Mutating a nanobody against a Flavobacteriales restriction endonuclease

The target is a restriction endonuclease from Flavobacteriales, or possibly one domain of it. The site combines an exposed strand with a neighboring helical surface.

Target sequence: MIQTIENPETVKELLESIVTHLENRGYENIKADHPDYETPTKFIQQNDESELIPDVTARRNGSKYYFEIAQKTDKKDELVSKWKLLATMAHIKNSQFKVFVPHGSMQFTRRILKQNNIDAGVVSI

Starting nanobody: EVQLVESGGGLVQPGGSLRLSCAASGRIFSINVMGWYRQAPGKGRELVAGITSSLRPMGYADSVKGRFTISRDNAKNTLYLQMNSLRPEDTAVYYCAFEDFLPDEDVVYVSNYWGQGTLVTVSS

The predicted pose of the binder on its target:
């Protein structure tokens, strides 16, 4: 059991830990929404031209996987819309959408997923 | 532009059946997902079931498994939901939704469409 103690607040440190986690588990072609990585394929909502970039994507055994880092937010509607889209796309690709959850965000994450019927794996970090 | 029209709702006794239909018109890409959602009074909208353009069902809500069947007729651009063994807790406005994905080099364009809803009431 990994106990997530008050990690540094930067997404960069969490992202680097997640990338290492994925590499150790055989994921390849890891892309991330961060300057040090190749940017994941973005989604453009045609009705308002808003852009949506997954936090992390990777491939394993020929399947593309989608990953997000859970952070508490007051903008729950935007988060729900993003996670629903990623879960749908994972299903189309016969893969999975997974959420990495830092210490202190698990209850928030599980509530969002349950209340919105979002099919996602949950990984504590 | 895609338009979605639901039909088939109504009042039905517990244990009864209804078949919902959703006719889609307009430009449709080959990569897409259609789904049924429902919203009960005082609750949020929840996914009931989805189905891909290759006719693969995408997860049924636990509360409807074994009772509801999603299907689609791609030639008619029509989505169906067969609802059997209806219960009072199935009472809701049922919405058809369509999510269309168009890959284009470095991006995926996403279009989301919703119907106006059809009311299903399950009551004695």

All structures and binding effects here are computed, and none is measured. Numbering runs sequentially along each chain, without an antibody scheme.

At the start, nanobody CDR3 residues Val107 to Val110 lie along target strand residues Lys42 to Gln45, pairing through backbone hydrogen bonds. The nanobody's Val33, Arg56, Met58 and Phe101 cover the target's helical surface from Leu85 to Ile92. Each variant is made from the baseline, the best design so far, and compared with it. Mutations are always in the nanobody.

1. Valine 33 to alanine, glutamate 99 to methionine and serine 111 to threonine are together predicted to impair binding severely. In the baseline, Val33 rests against target Ile92 and Ser111 hydrogen-bonds to target Gln46. The variant cannot be placed reliably, so lost hydrophobic contact is only one possible cause.

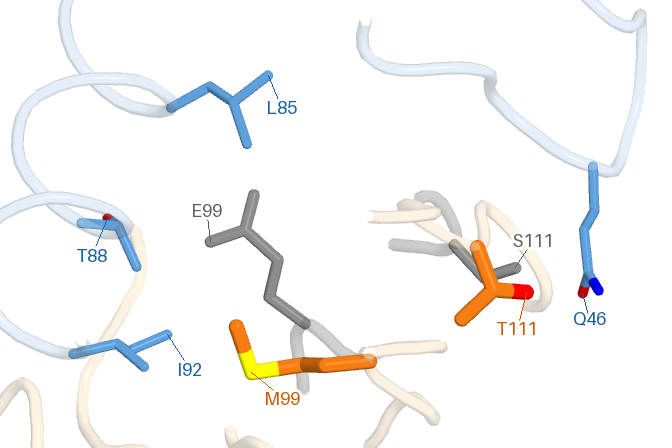
Serine 111 to threonine and glutamate 99 to methionine, with old side chains gray, new ones orange, and target Gln46, Leu85, Thr88 and Ile92 blue. These views use one predicted model apiece and draw its polar contacts as dashes; some don't hold up in repeat predictions, and the text doesn't count them.

2. With valine 107 to serine, valine 110 to arginine and serine 111 to proline, predicted binding is far weaker. The valines normally lie against the target strand, with Val110 reaching target Phe43 and Leu85. No dependable binding mode emerges, but a charge in that greasy spot and a proline beside the paired backbone could both hurt.

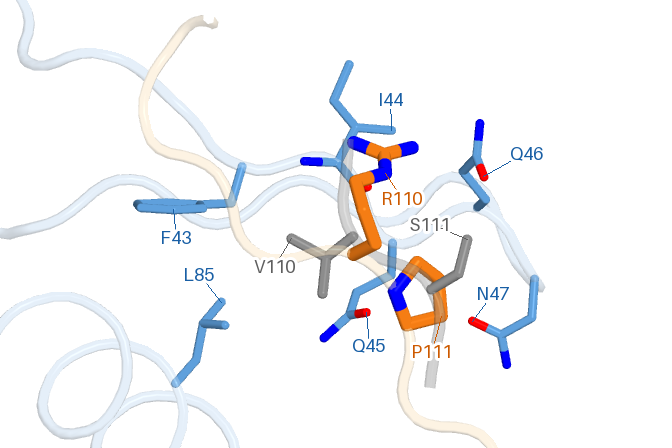
Valine 110 to arginine and serine 111 to proline, overlaid on the baseline pose, with target Phe43 through Asn47 and Leu85.

3. Aspartate 106 to proline is expected to reduce affinity sharply. The aspartate only grazes target Thr41 and Lys42, and the variant's placement is uncertain. Proline may restrict the backbone just where CDR3 enters the strand pairing.

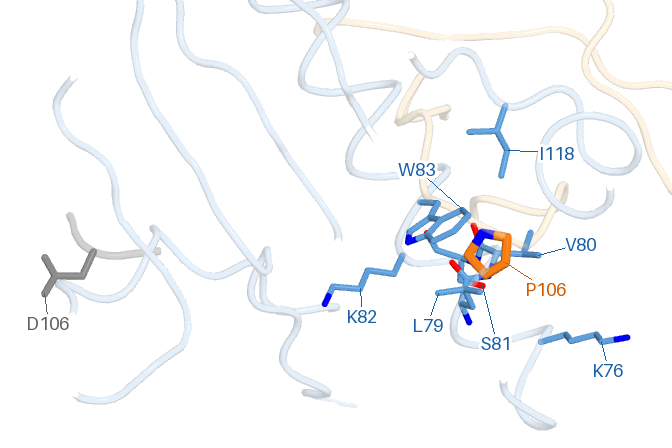
Aspartate 106 to proline, overlaid on the baseline pose, with target Lys76, Leu79 through Trp83, and Ile118.

4. Serine 53 to asparagine is computed to be favorable and becomes the baseline. Neither side chain at this CDR2 position holds a steady target contact. Nanobody Asp106 gains a backbone hydrogen bond with target Lys42, so the benefit may be indirect.

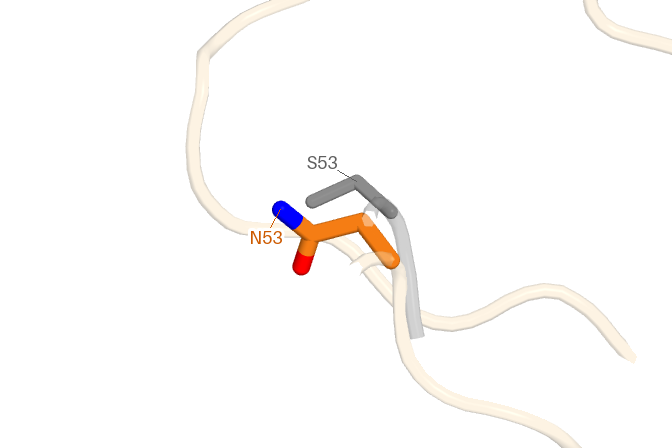
Serine 53 to asparagine, with no target residue close enough to draw.

5. Tyrosine 109 to leucine is expected to give a much weaker binder. The tyrosine lies against target Ile44 and Gln46, whereas the leucine variant has no trustworthy pose. Leucine may fit this strand position poorly, though the contacts cannot show why.

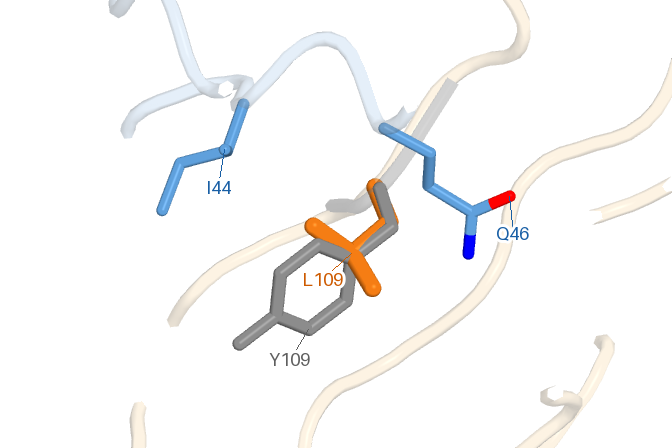
Tyrosine 109 to leucine, beside target Ile44 and Gln46.

6. Threonine 52 to aspartate with proline 103 to glutamate is predicted to improve binding, and both are carried forward. Where threonine only brushed the helix, Asp52 presses against target His91 and hydrogen-bonds to it. Glu103 forms a salt bridge with target Lys93, where proline had no lasting contact. Nanobody Arg56 also gains a hydrogen bond to the backbone of target Ile92, and the nanobody's Gly59 backbone gains one to target Asn117, while the Asp106 bond disappears. Both acids find suitable partners, so neither can take sole credit.

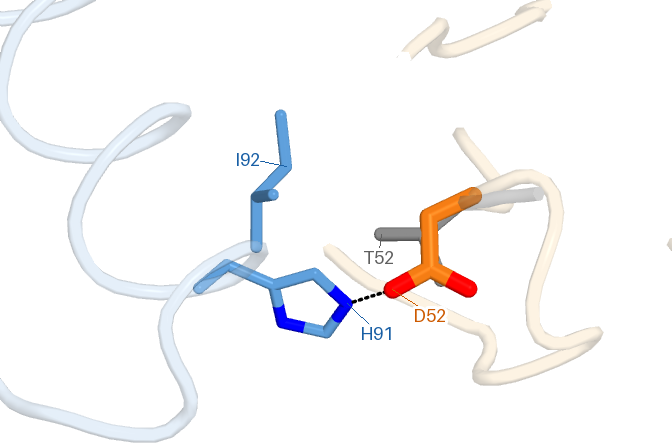
Threonine 52 to aspartate, beside target His91 and Ile92.

7. Proline 57 to threonine leaves predicted binding about the same, and the baseline stays. Either residue merely skims target His91. The bond from nanobody Gly59 to target Asn117 is lost, suggesting that it matters little.

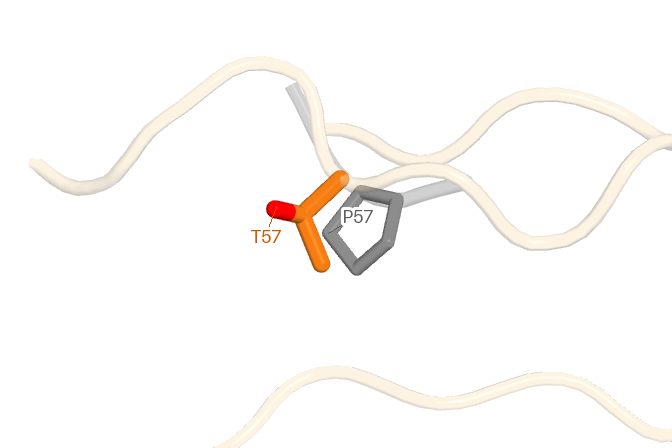
Proline 57 to threonine, with no target residue near enough to show.

8. Aspartate 106 to glycine plus serine 111 to threonine is computed to be roughly neutral and is not kept. Position 106 remains peripheral, and Thr111 hydrogen-bonds to target Gln46, which the serine now hardly reaches. That gain may be offset as nanobody Gly59 and Val110 lose their respective contacts with target Asn117 and Phe43.

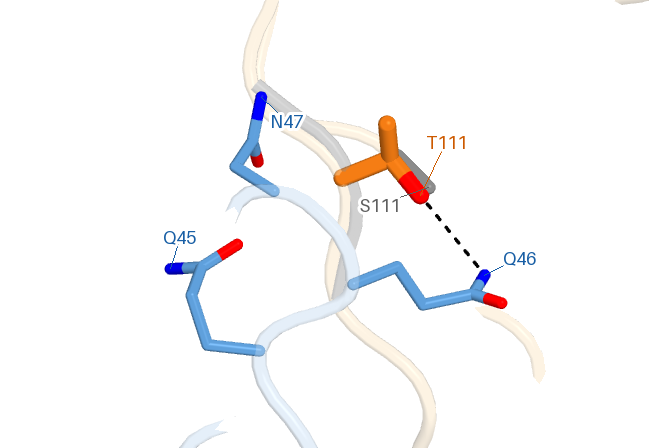
Serine 111 to threonine, beside target Gln45, Gln46 and Asn47.

9. Aspartate 52 to glutamate and arginine 56 to serine are together expected to reduce affinity. Glu52 still hydrogen-bonds to target His91 but no longer packs against it. Ser56 gives up the arginine's whole network with target His91, Ile92 and Asn94, probably because it is too short to reach. Either loss could contribute.

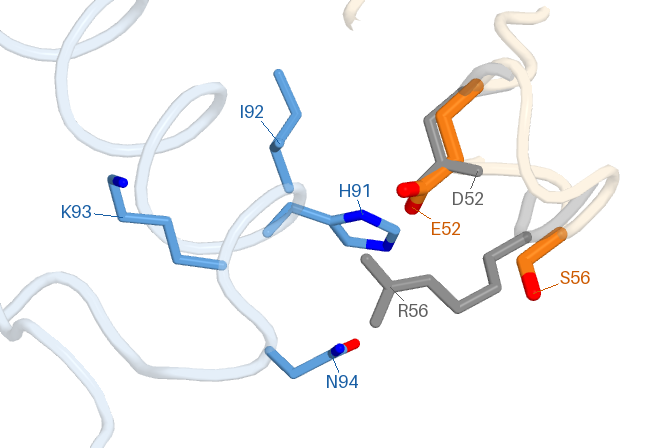
Arginine 56 to serine and aspartate 52 to glutamate, with target His91 through Asn94.

10. Combining aspartate 52 to tyrosine, tyrosine 109 to phenylalanine and valine 110 to tyrosine is computed to be strongly unfavorable. The strand contacts survive, but Tyr52 lies against target Thr88 and His91 without aspartate's hydrogen bond. Nanobody Arg56 loses its bonds to target His91, and Val33 leaves target Ile92. The added bulk may unsettle the helical side of the interface.

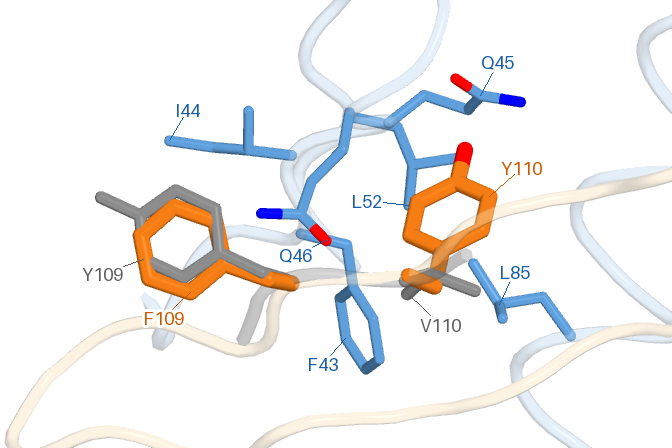
Valine 110 to tyrosine and tyrosine 109 to phenylalanine, with target Phe43 through Gln46, Leu52 and Leu85.

11. For aspartate 52 to glutamate with valine 108 to glycine, predicted binding is much weaker. Gly108 keeps the backbone pairing but has no side chain to cover target Phe43. Glu52 again loses packing against target His91, and nanobody Arg56 sheds part of its network. New contacts from nanobody Glu103 to target Phe43, Lys64 and Tyr66 apparently fail to compensate.

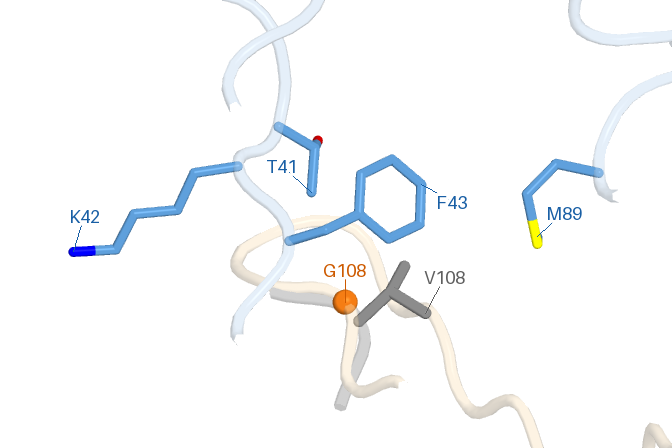
Valine 108 to glycine, with target Thr41, Lys42, Phe43 and Met89.

12. Phenylalanine 29 to tyrosine, isoleucine 31 to leucine and aspartate 100 to asparagine are jointly expected to enhance affinity, and all enter the baseline. Leu31 in CDR1 sits against target Ile92 as isoleucine did, and the other two positions make no persistent target contact. Nanobody Met58 loses its contact with target Thr88. The contacts do not explain this gain.

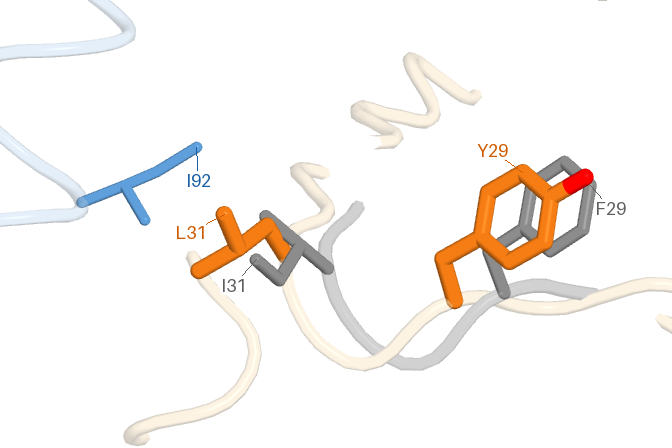
Isoleucine 31 to leucine and phenylalanine 29 to tyrosine, with target Ile92.

13. The variant with aspartate 52 to histidine and tyrosine 109 to serine is expected to be a far weaker binder. His52 touches target His91 and Ile92 without the aspartate's hydrogen bond, and the nanobody's Arg56 network is partly lost and rearranged. Ser109 hydrogen-bonds to target Gln46 but leaves Ile44 behind, so both halves of the interface may suffer.

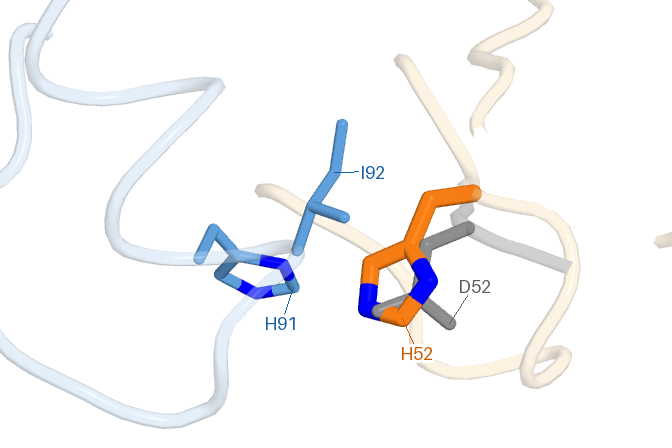
Aspartate 52 to histidine, beside target His91 and Ile92.

14. Glutamate 103 to tryptophan with valine 107 to tyrosine is predicted to impair binding. Tyr107 keeps valine's contacts with target Lys42 and Ile44, while Trp103 forfeits the salt bridge to target Lys93 and finds no stable partner. The missing charge pair is the likelier cause, although it is not tested alone.

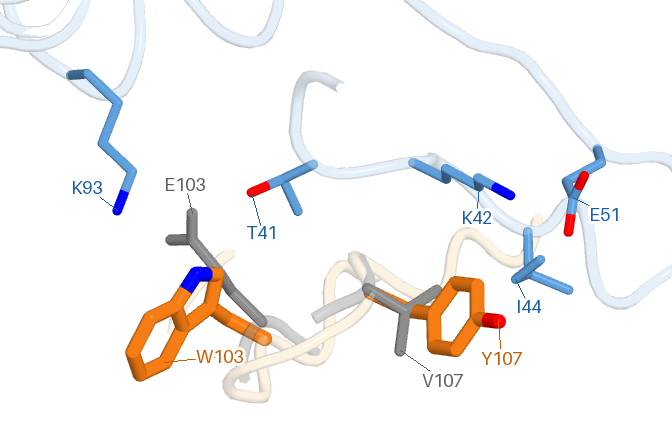
Valine 107 to tyrosine and glutamate 103 to tryptophan, with target Thr41, Lys42, Ile44, Glu51 and Lys93.

15. Glutamate 99 to histidine, aspartate 106 to threonine and tyrosine 109 to valine leave expected affinity essentially unchanged, so the baseline stands. The first two positions have little target contact before or after. Val109 retains target Gln46 but loses Ile44. A ring therefore seems dispensable in this background, and valine's preference for strands may explain why it fares better than leucine did.

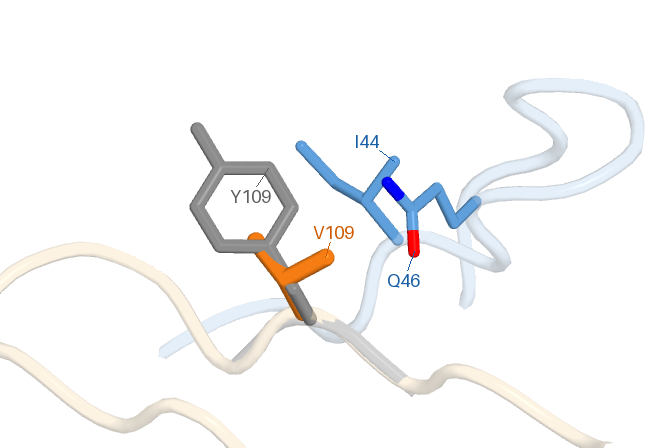
Tyrosine 109 to valine, beside target Ile44 and Gln46.

16. Arginine 56 to tyrosine, serine 111 to histidine and asparagine 112 to arginine are computed to be unfavorable as a set. Tyr56 only brushes target His91 and Asn94. His111 leans on target Gln46, and Arg112 trades a hydrogen bond with target Gln45 for one from its backbone to target Asn47. As in variant 9, losing the Arg56 network is a plausible cost.

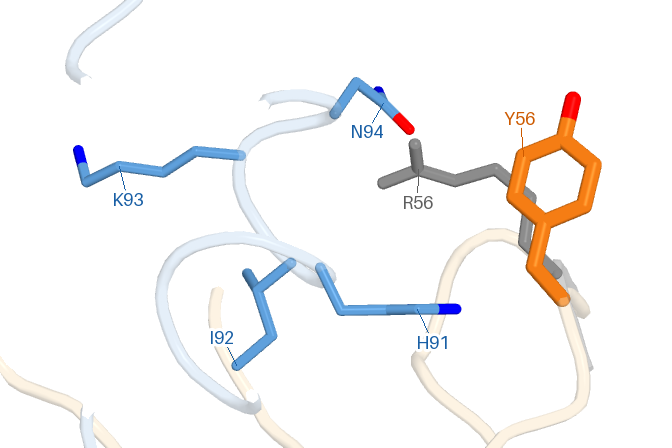
Arginine 56 to tyrosine, with target His91 through Asn94.

17. With glycine 59 to glutamine, phenylalanine 101 to histidine and aspartate 106 to glycine, predicted binding is weaker. Gln59 contacts target Asn117 and Asp119, and position 106 stays marginal. His101 keeps target Met89 and Ile92 but loses Leu85 and Thr88, suggesting that a smaller, polar ring covers this largely hydrophobic patch less well.

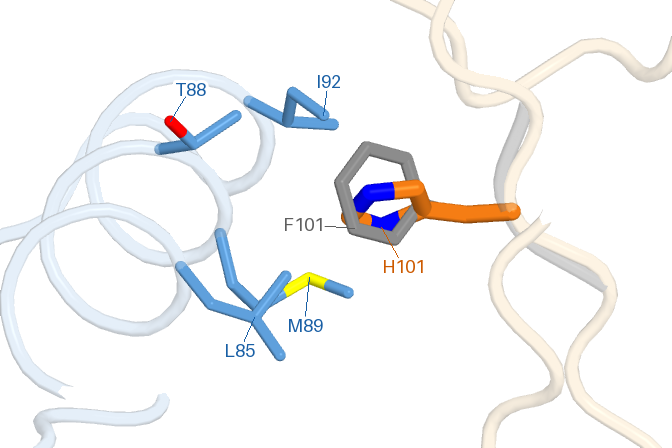
Phenylalanine 101 to histidine, with target Leu85, Thr88, Met89 and Ile92.

The best design is variant 12, which also carries the mutations of variants 4 and 6. Its interface is modelled with confidence, and its predicted binding is much stronger than that of the starting nanobody.

Final nanobody: EVQLVESGGGLVQPGGSLRLSCAASGRIYSLNVMGWYRQAPGKGRELVAGIDNSLRPMGYADSVKGRFTISRDNAKNTLYLQMNSLRPEDTAVYYCAFENFLEDEDVVYVSNYWGQGTLVTVSS

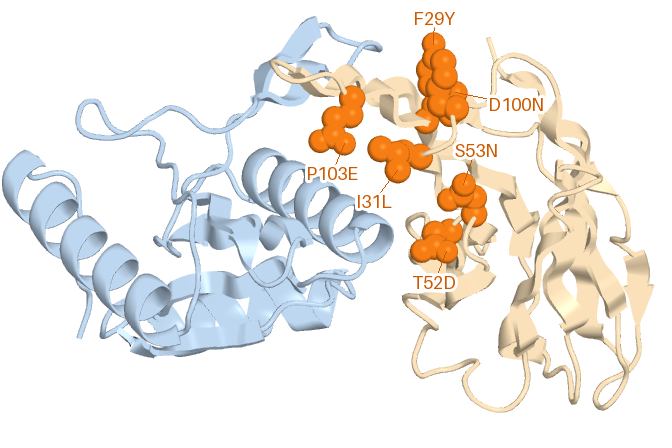
The final complex, with the target pale blue, the nanobody pale orange and side chains that differ from the start as orange spheres.

Along the target strand, the predictions favor backbone pairing through nanobody positions 108 and 110, with compact hydrophobic side chains such as valine against target Phe43. On the helix, they favor nonpolar cover from nanobody Leu31, Val33 and Phe101 around target Ile92. The preferred polar partners are Asp52 for target His91, Arg56 for the end of the target helix and Asn94, and Glu103 for target Lys93. Nanobody Asn53 is also favored despite having no steady contact.

The clearest things to avoid, each tested alone, are proline at nanobody position 106 and leucine at 109. Predicted binding also falls in every variant that replaces the nanobody's Asp52, Arg56, Phe101, Glu103 or strand valines, but those mutations always come with others, so their individual costs remain uncertain.